# Nanobody substitutions against a DUF995 domain-containing protein

The target is a DUF995 domain-containing protein from Hyphomicrobiales.

Target sequence: MPIRALAFSLIIAGFAGGVSAAGAAETFRQLKGSEIAARFKGMEFTDDEVHWAYVFDRSGRLSSFSMGKKGTGAWRVEKDKLCLDRGSEQGCYEVWTSSRNAQLRQPGSDIFEEGILQTPAARQ

Starting nanobody, numbered sequentially along the chain: QVQLVESGGGLVQPGGSLRLSCVDSRSILSKYIKNWYRQAPGKERELVAALLIDGDAYYADSVKGRFTISRDNAKNTVYLQMRDLKPEDTAVYYCNLFDYDTGELGPWGQGTQVTVSS

Co-folded model of the target and the binder:
Amino acid sequence: MPIRALAFSLIIAGFAGGVSAAGAAETFRQLKGSEIAARFKGMEFTDDEVHWAYVFDRSGRLSSFSMGKKGTGAWRVEKDKLCLDRGSEQGCYEVWTSSRNAQLRQPGSDIFEEGILQTPAARQ
Amino acid sequence: QVQLVESGGGLVQPGGSLRLSCVDSRSILSKYIKNWYRQAPGKERELVAALLIDGDAYYADSVKGRFTISRDNAKNTVYLQMRDLKPEDTAVYYCNLFDYDTGELGPWGQGTQVTVSS
Repeated sequence: MPIRALAFSLIIAGFAGGVSAAGAAETFRQLKGSEIAARFKGMEFTDDEVHWAYVFDRSGRLSSFSMGKKGTGAWRVEKDKLCLDRGSEQGCYEVWTSSRNAQLRQPGSDIFEEGILQTPAARQ
Repeated sequence: QVQLVESGGGLVQPGGSLRLSCVDSRSILSKYIKNWYRQAPGKERELVAALLIDGDAYYADSVKGRFTISRDNAKNTVYLQMRDLKPEDTAVYYCNLFDYDTGELGPWGQGTQVTVSS
């Protein structure tokens, strides 16, 4: 994790040191289906540097952008999960959000995709 | 409780065609994304086709070029035209409507069985 700790930190128990990687941990809350629909409709989900993006169009179209490739699919909400249908892949994910980030978590797995929600970037 | 009725399934030879129908007597199809799903034995239900609110269609890769989704507003009916059917298409087919304003998918009906036997 972060270097941080440094605390000088660092490291050795019993002291606390000033510098701390153990500060406020980001807190995530699971969204219900209507909350998912409200948060994603019309928005873009992407990483900080925009290496990939998903645009959740109000019509139900899903557009994806990754590594210079563009894709088209559909999105929906079902039983408090966000479902993405991308041609050869279909999956439904729990949505967890914090003040800054959203995570799409695969049920029963430690695997998740994390990013931010923002107004869609102009593309083409 | 049951608001959608699927029909048109049956037994067909590989390479054959079927047209599935889904009727909603409450008549507000334009508000919803209209979906066809299928579920084969032992597998999870998967989205096969969707008619989006803007009239554009989405298809799973396994059916592109062979299946066409459409609607007839006068009859409140959504269709799935299936051509060049393969044994892998054997499943129970369901239609369902999704409303983005509420974030809810409608209740599932009993579906219609499609069997493609070689």

All structures and binding outcomes here are computational predictions, not experimental measurements.

## Design 1: Y58L and T102S

The binder's Tyr58, in CDR2, lies against target Gly73, Ala74 and Asp85 and hydrogen-bonds to the Gly87 backbone. Thr102, in CDR3, grazes target Ser34.

Predicted affinity decreases, so the starting sequence remains the reference, our best design so far. The variant cannot be placed reliably on the target, leaving no contacts to explain the loss.

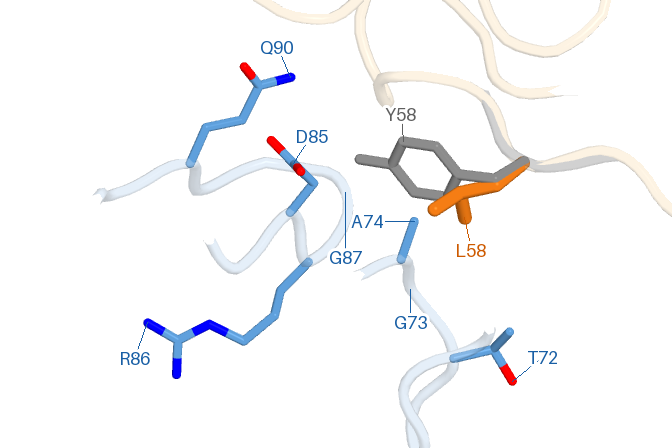
Y58L overlaid on the earlier pose near target Gly73, Asp85 and Gly87, with the old side chain gray, the new one orange and target residues blue. Dashes in these pictures mark polar contacts in a single prediction; some don't hold up in repeat predictions, and the text doesn't count them.

## Design 2: I33T

Ile33, in the binder's CDR1, makes only glancing contact with target Ser59 and Gly60.

Predicted affinity increases sharply, and this becomes the reference. Thr33 just brushes Ser59, while framework Tyr37 switches its hydrogen bond from target Arg76 to Glu78. A smaller, polar residue may suit the serine's surroundings, though the contacts hardly explain so large a gain.

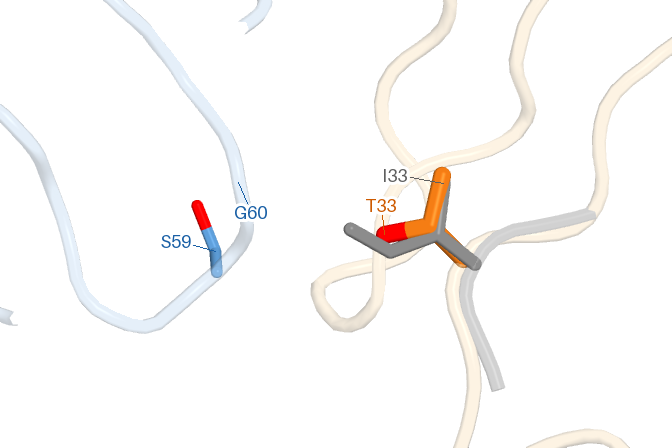
I33T beside target Ser59 and Gly60.

## Design 3: Y58F and F98L

Binder Tyr58 covers the target patch around Gly73 and Asp85 and bonds to the Gly87 backbone. Phe98, in CDR3, rests on target Arg76 and Val77.

The pair scores far below the reference and is dropped. No dependable pose emerges, so we cannot tell whether the missing hydroxyl, the missing ring or both matter.

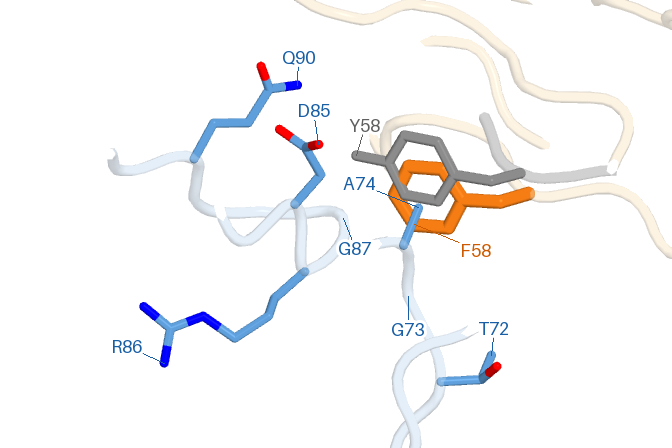
Y58F near target Gly73, Asp85 and Gly87.

## Design 4: D54Y and Y58D

In CDR2, Asp54 sits against target Ser59, and Tyr58 spans target Gly73, Ala74, Asp85 and Gly87.

The predicted effect is negative, and neither is kept. The nanobody docks differently: its Tyr54 skims target Arg58, while its Asp58 forms a salt bridge with target Arg61 but approaches the like-charged Asp57. Trading a broad ring for a short carboxylate plausibly undermines the original pose.

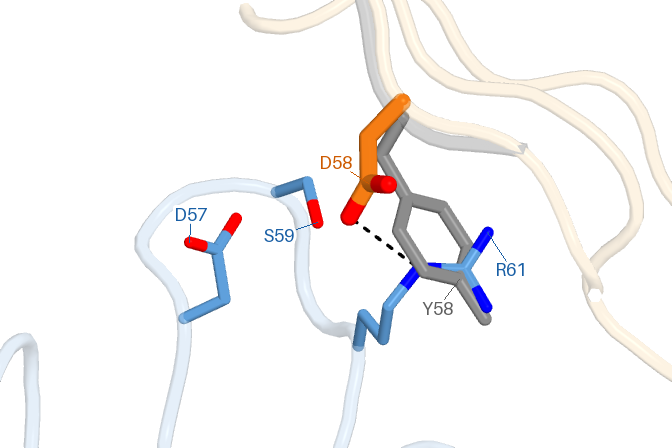
Y58D near target Asp57, Ser59 and Arg61, with the old binder overlaid on the new pose.

## Design 5: D54G and Y58L

The same binder residues change: Asp54, against target Ser59, and Tyr58, over the target's Gly73 patch.

Predicted affinity decreases steeply, and the reference stands. There is no trustworthy pose to interpret. Both designs with Leu58 have lost ground, but neither isolates it.

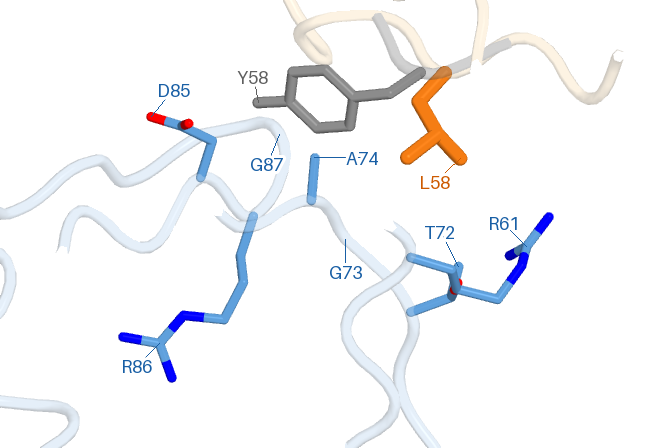
Y58L near target Gly73, Ala74 and Asp85.

## Design 6: N35W and L105K

Asn35, in CDR1, lightly touches target Arg76, and Leu105, in CDR3, leans on target Glu78.

This design scores below the reference and is set aside. Trp35 reaches target Ala74, Trp75 and Arg76, while Lys105 meets Glu78 without a salt bridge. Binder Tyr37 returns its hydrogen bond to Arg76, and Tyr58 loses its packing against target Gly87, so the added bulk may disturb neighboring contacts.

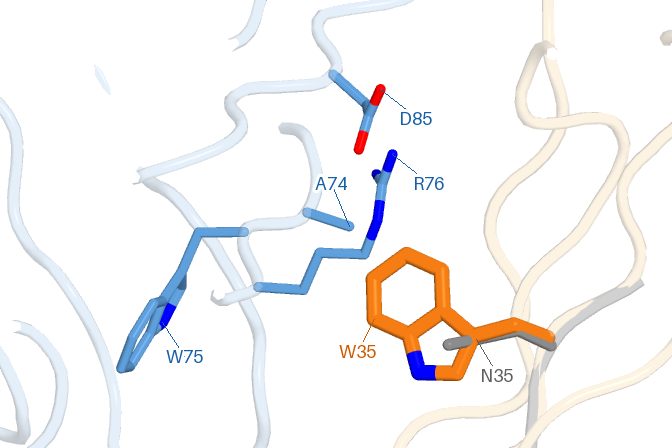
N35W beside target Ala74, Trp75 and Arg76.

## Design 7: L52F and Y58F

Leu52, in CDR2, contacts target Gly60 and Arg61. Binder Tyr58 still hydrogen-bonds to the target's Gly87 backbone.

The predicted effect is strongly positive, and both substitutions join Thr33 in the reference. The pose shifts, putting Phe52 against Arg61 and Phe58 across target Thr72, Gly73, Asp85, Arg86 and Gly87. Binder Thr33 gains a hydrogen bond to the target's Ser59 backbone, while binder Leu47 and Ile53 lose backbone bonds. An aromatic face suits arginine's flat guanidinium group and may favor this seating, but the credit belongs to the pair.

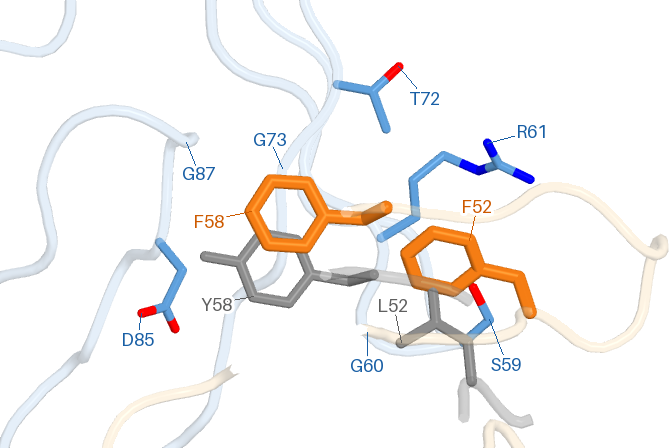
L52F and Y58F with target Arg61, Thr72, Gly73 and Asp85.

## Design 8: D54Y, Y59S and G103Y

Binder Asp54 now forms a salt bridge with target Arg61, and Tyr59 grazes target Gly87. Gly103, in CDR3, shares a backbone hydrogen bond with target Val77.

Predicted affinity decreases, so the reference is unchanged. Tyr103 keeps the backbone bond and adds contacts with target Ala37, Lys41, Arg58 and Trp75, but binder Tyr54 and Ser59 find no lasting partner. Losses in CDR2, including the salt bridge, may outweigh the new packing.

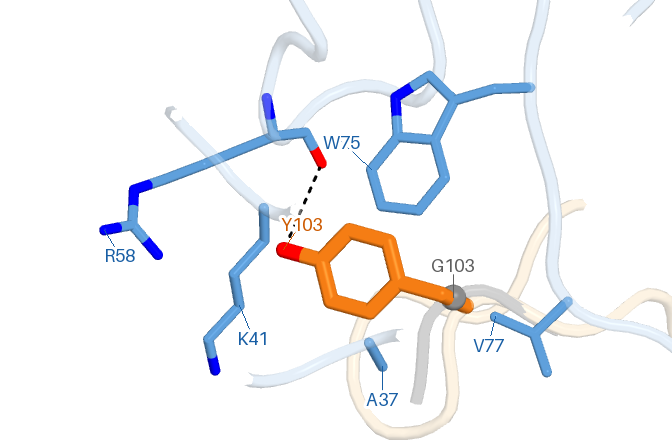
G103Y among target Ala37, Lys41, Arg58 and Trp75.

## Design 9: F98T

The binder's Phe98 stretches across target Ser59, Gly60, Trp75 and Arg76.

This single substitution scores far below the reference and is discarded. Thr98 only just reaches Ser59, and binder Tyr37 loses its hydrogen bond to Arg76. Threonine is probably too short to cover this surface.

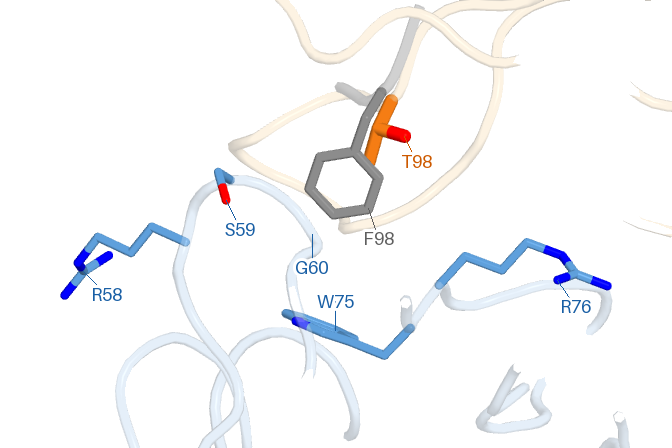
F98T near target Ser59, Gly60, Trp75 and Arg76.

## Design 10: F58I and Y100H

Binder Phe58 spans target Thr72, Gly73 and Asp85 through Gly87. In CDR3, the Tyr100 backbone hydrogen-bonds to target Lys41.

Predicted affinity is essentially unchanged, and the reference stays. Ile58 contacts target Thr72, Gly73 and Ala74, and His100 preserves the backbone bond. In this pose, a nonpolar side chain at 58 apparently can serve without a ring.

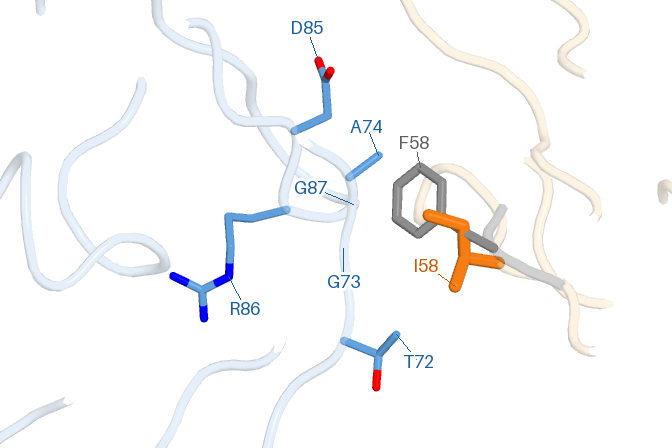
F58I beside target Thr72, Gly73 and Ala74.

## Design 11: F58R

Binder Phe58, lying between the target's Gly73 strand and Gly87 loop, now changes alone.

The predicted effect is negative, so phenylalanine is retained. The new arginine contacts target Thr72 and Gly73 and bonds to the Thr72 backbone, but leaves Asp85 through Gly87. Isoleucine gives up that stretch too without evident cost, which suggests that charge suits this patch poorly.

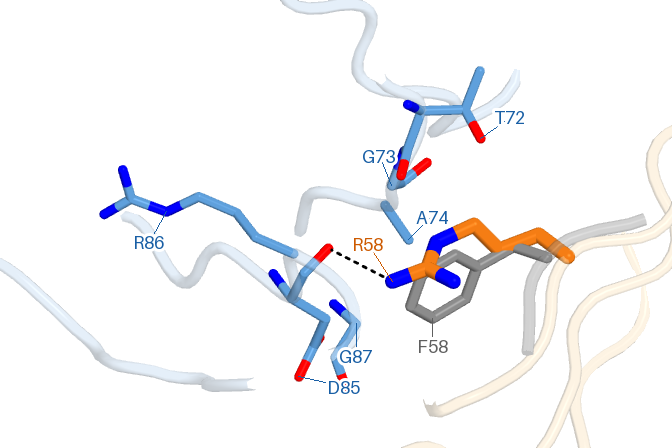
F58R near target Thr72, Gly73 and Asp85.

## Design 12: D56S, G103N and L105V

Asp56, in CDR2, forms a salt bridge with target Arg61. In CDR3, Gly103 bonds to the target's Val77 backbone and Leu105 rests on target Arg76.

The design scores about level with the reference and is not adopted. Ser56 hydrogen-bonds to Arg61, Asn103 adds contacts with target Ala37 and Trp75, and Val105 stays on Arg76. Extra packing may offset the lost charge pair.

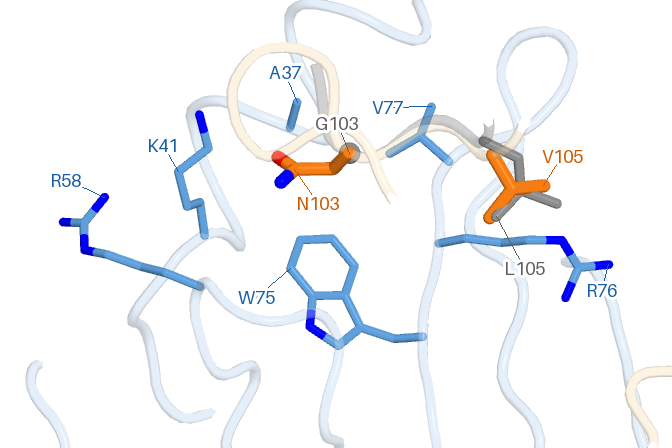
G103N and L105V with target Ala37, Trp75 and Arg76.

## Design 13: F98L, G103Y and L105V

Within CDR3, Phe98 covers target Ser59, Gly60, Trp75 and Arg76, Gly103 bonds to target Val77, and Leu105 touches Arg76.

Predicted affinity increases, and all three enter the reference. Leu98 makes only faint contacts, and Val105 remains against Arg76. Tyr103 nestles among target Ala37, Lys41, Arg58, Trp75 and Val77, keeping the backbone bond and adding a hydrogen bond to the Arg58 backbone. Filling this site probably compensates for the smaller residue at 98, although Tyr103 is never tested alone.

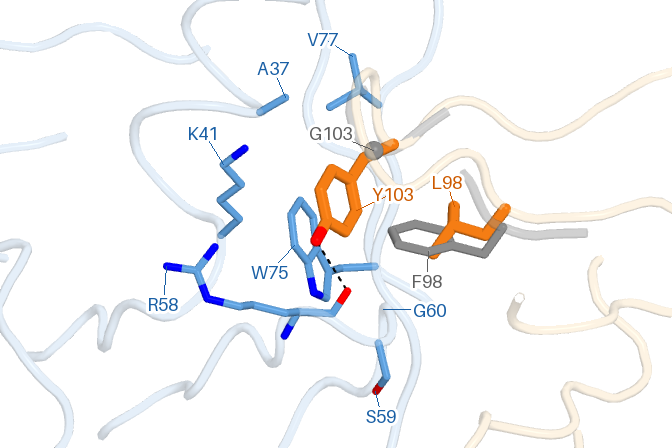
G103Y and F98L with target Ala37, Lys41, Arg58 and Trp75.

## Design 14: D54E

Binder Asp54 pairs its charge with target Arg61.

The predicted effect is neutral, and aspartate stays. Glu54 trades the salt bridge for a hydrogen bond to target Ser59 and comes near the like-charged Asp57. The bridge seems dispensable when another polar contact replaces it.

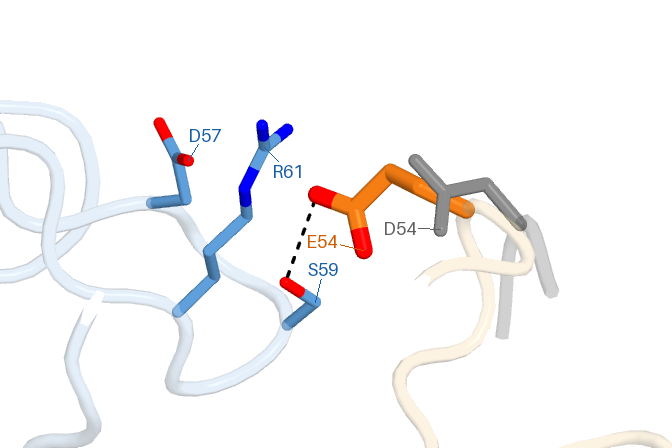
D54E near target Asp57, Ser59 and Arg61.

## Design 15: Y59F, Y100L and Y103R

Of these binder tyrosines, Tyr59 brushes target Gly87, Tyr100 rests on target Ser59, and Tyr103 fills the site beside target Lys41 and Trp75.

Predicted affinity decreases greatly, and none is carried forward. Phe59 and Leu100 keep the same partners. Arg103 hydrogen-bonds to the target's Arg58 and Ser59 backbones but loses packing against Lys41 and Arg58. A positive charge near those basic residues is a likely, though unisolated, cause.

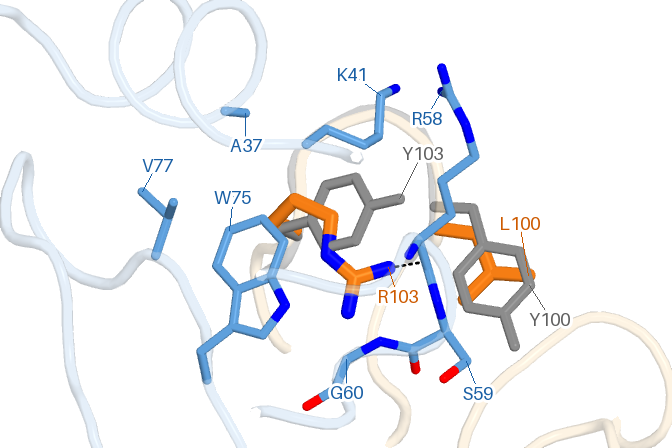
Y103R and Y100L with target Lys41, Arg58, Ser59 and Trp75.

## Design 16: T33I, F52Q and D56W

Binder Thr33 bonds to the target's Ser59 backbone, Phe52 covers target Ser59 through Arg61, and Asp56 forms a salt bridge with that arginine.

The design scores far below the reference and is dropped. Ile33 loses the hydrogen bond, Gln52 retreats to target Gly60 and bonds to its backbone, and Trp56 swaps the salt bridge for packing against target Arg61, Thr72 and Gly73. Reversing I33T probably contributes, and weaker pairing with Arg61 may too.

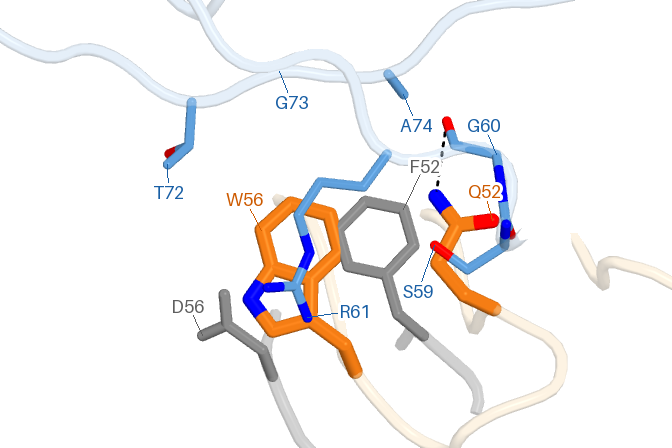
F52Q and D56W with target Gly60, Arg61 and Thr72.

## What the target wants from a binder

Design 13 is the best overall, carrying I33T, L52F, Y58F, F98L, G103Y and L105V. Its predicted affinity is far above that of the starting nanobody.

Final sequence: QVQLVESGGGLVQPGGSLRLSCVDSRSILSKYTKNWYRQAPGKERELVAALFIDGDAFYADSVKGRFTISRDNAKNTVYLQMRDLKPEDTAVYYCNLLDYDTYEVGPWGQGTQVTVSS

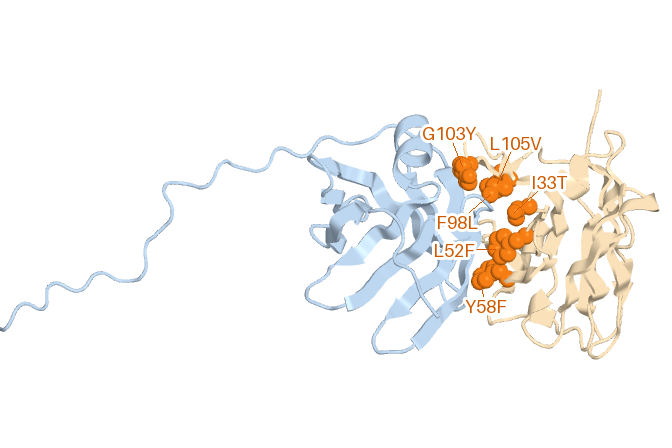
The final complex, with the target pale blue, the binder pale orange and the substituted side chains as orange spheres.

Around target Ser59 through Arg61, the predictions favor a small, polar threonine at binder position 33, phenylalanine at 52, and acidic or small polar partners at 54 and 56. The target's Gly73 patch prefers a nonpolar residue at 58, with Phe58 gaining in company with Phe52. In CDR3, they favor tyrosine at 103, beside target Lys41 and Trp75, together with hydrophobic residues at 98 and 105. Framework Tyr37, Leu47 and Asp61 also contact the target but are never varied.

The predictions disfavor charge at binder position 58 and threonine at 98. On the weaker evidence of combined substitutions, they also disfavor leucine at 58, arginine at 103, tryptophan at 35, and tyrosine or glycine at 54.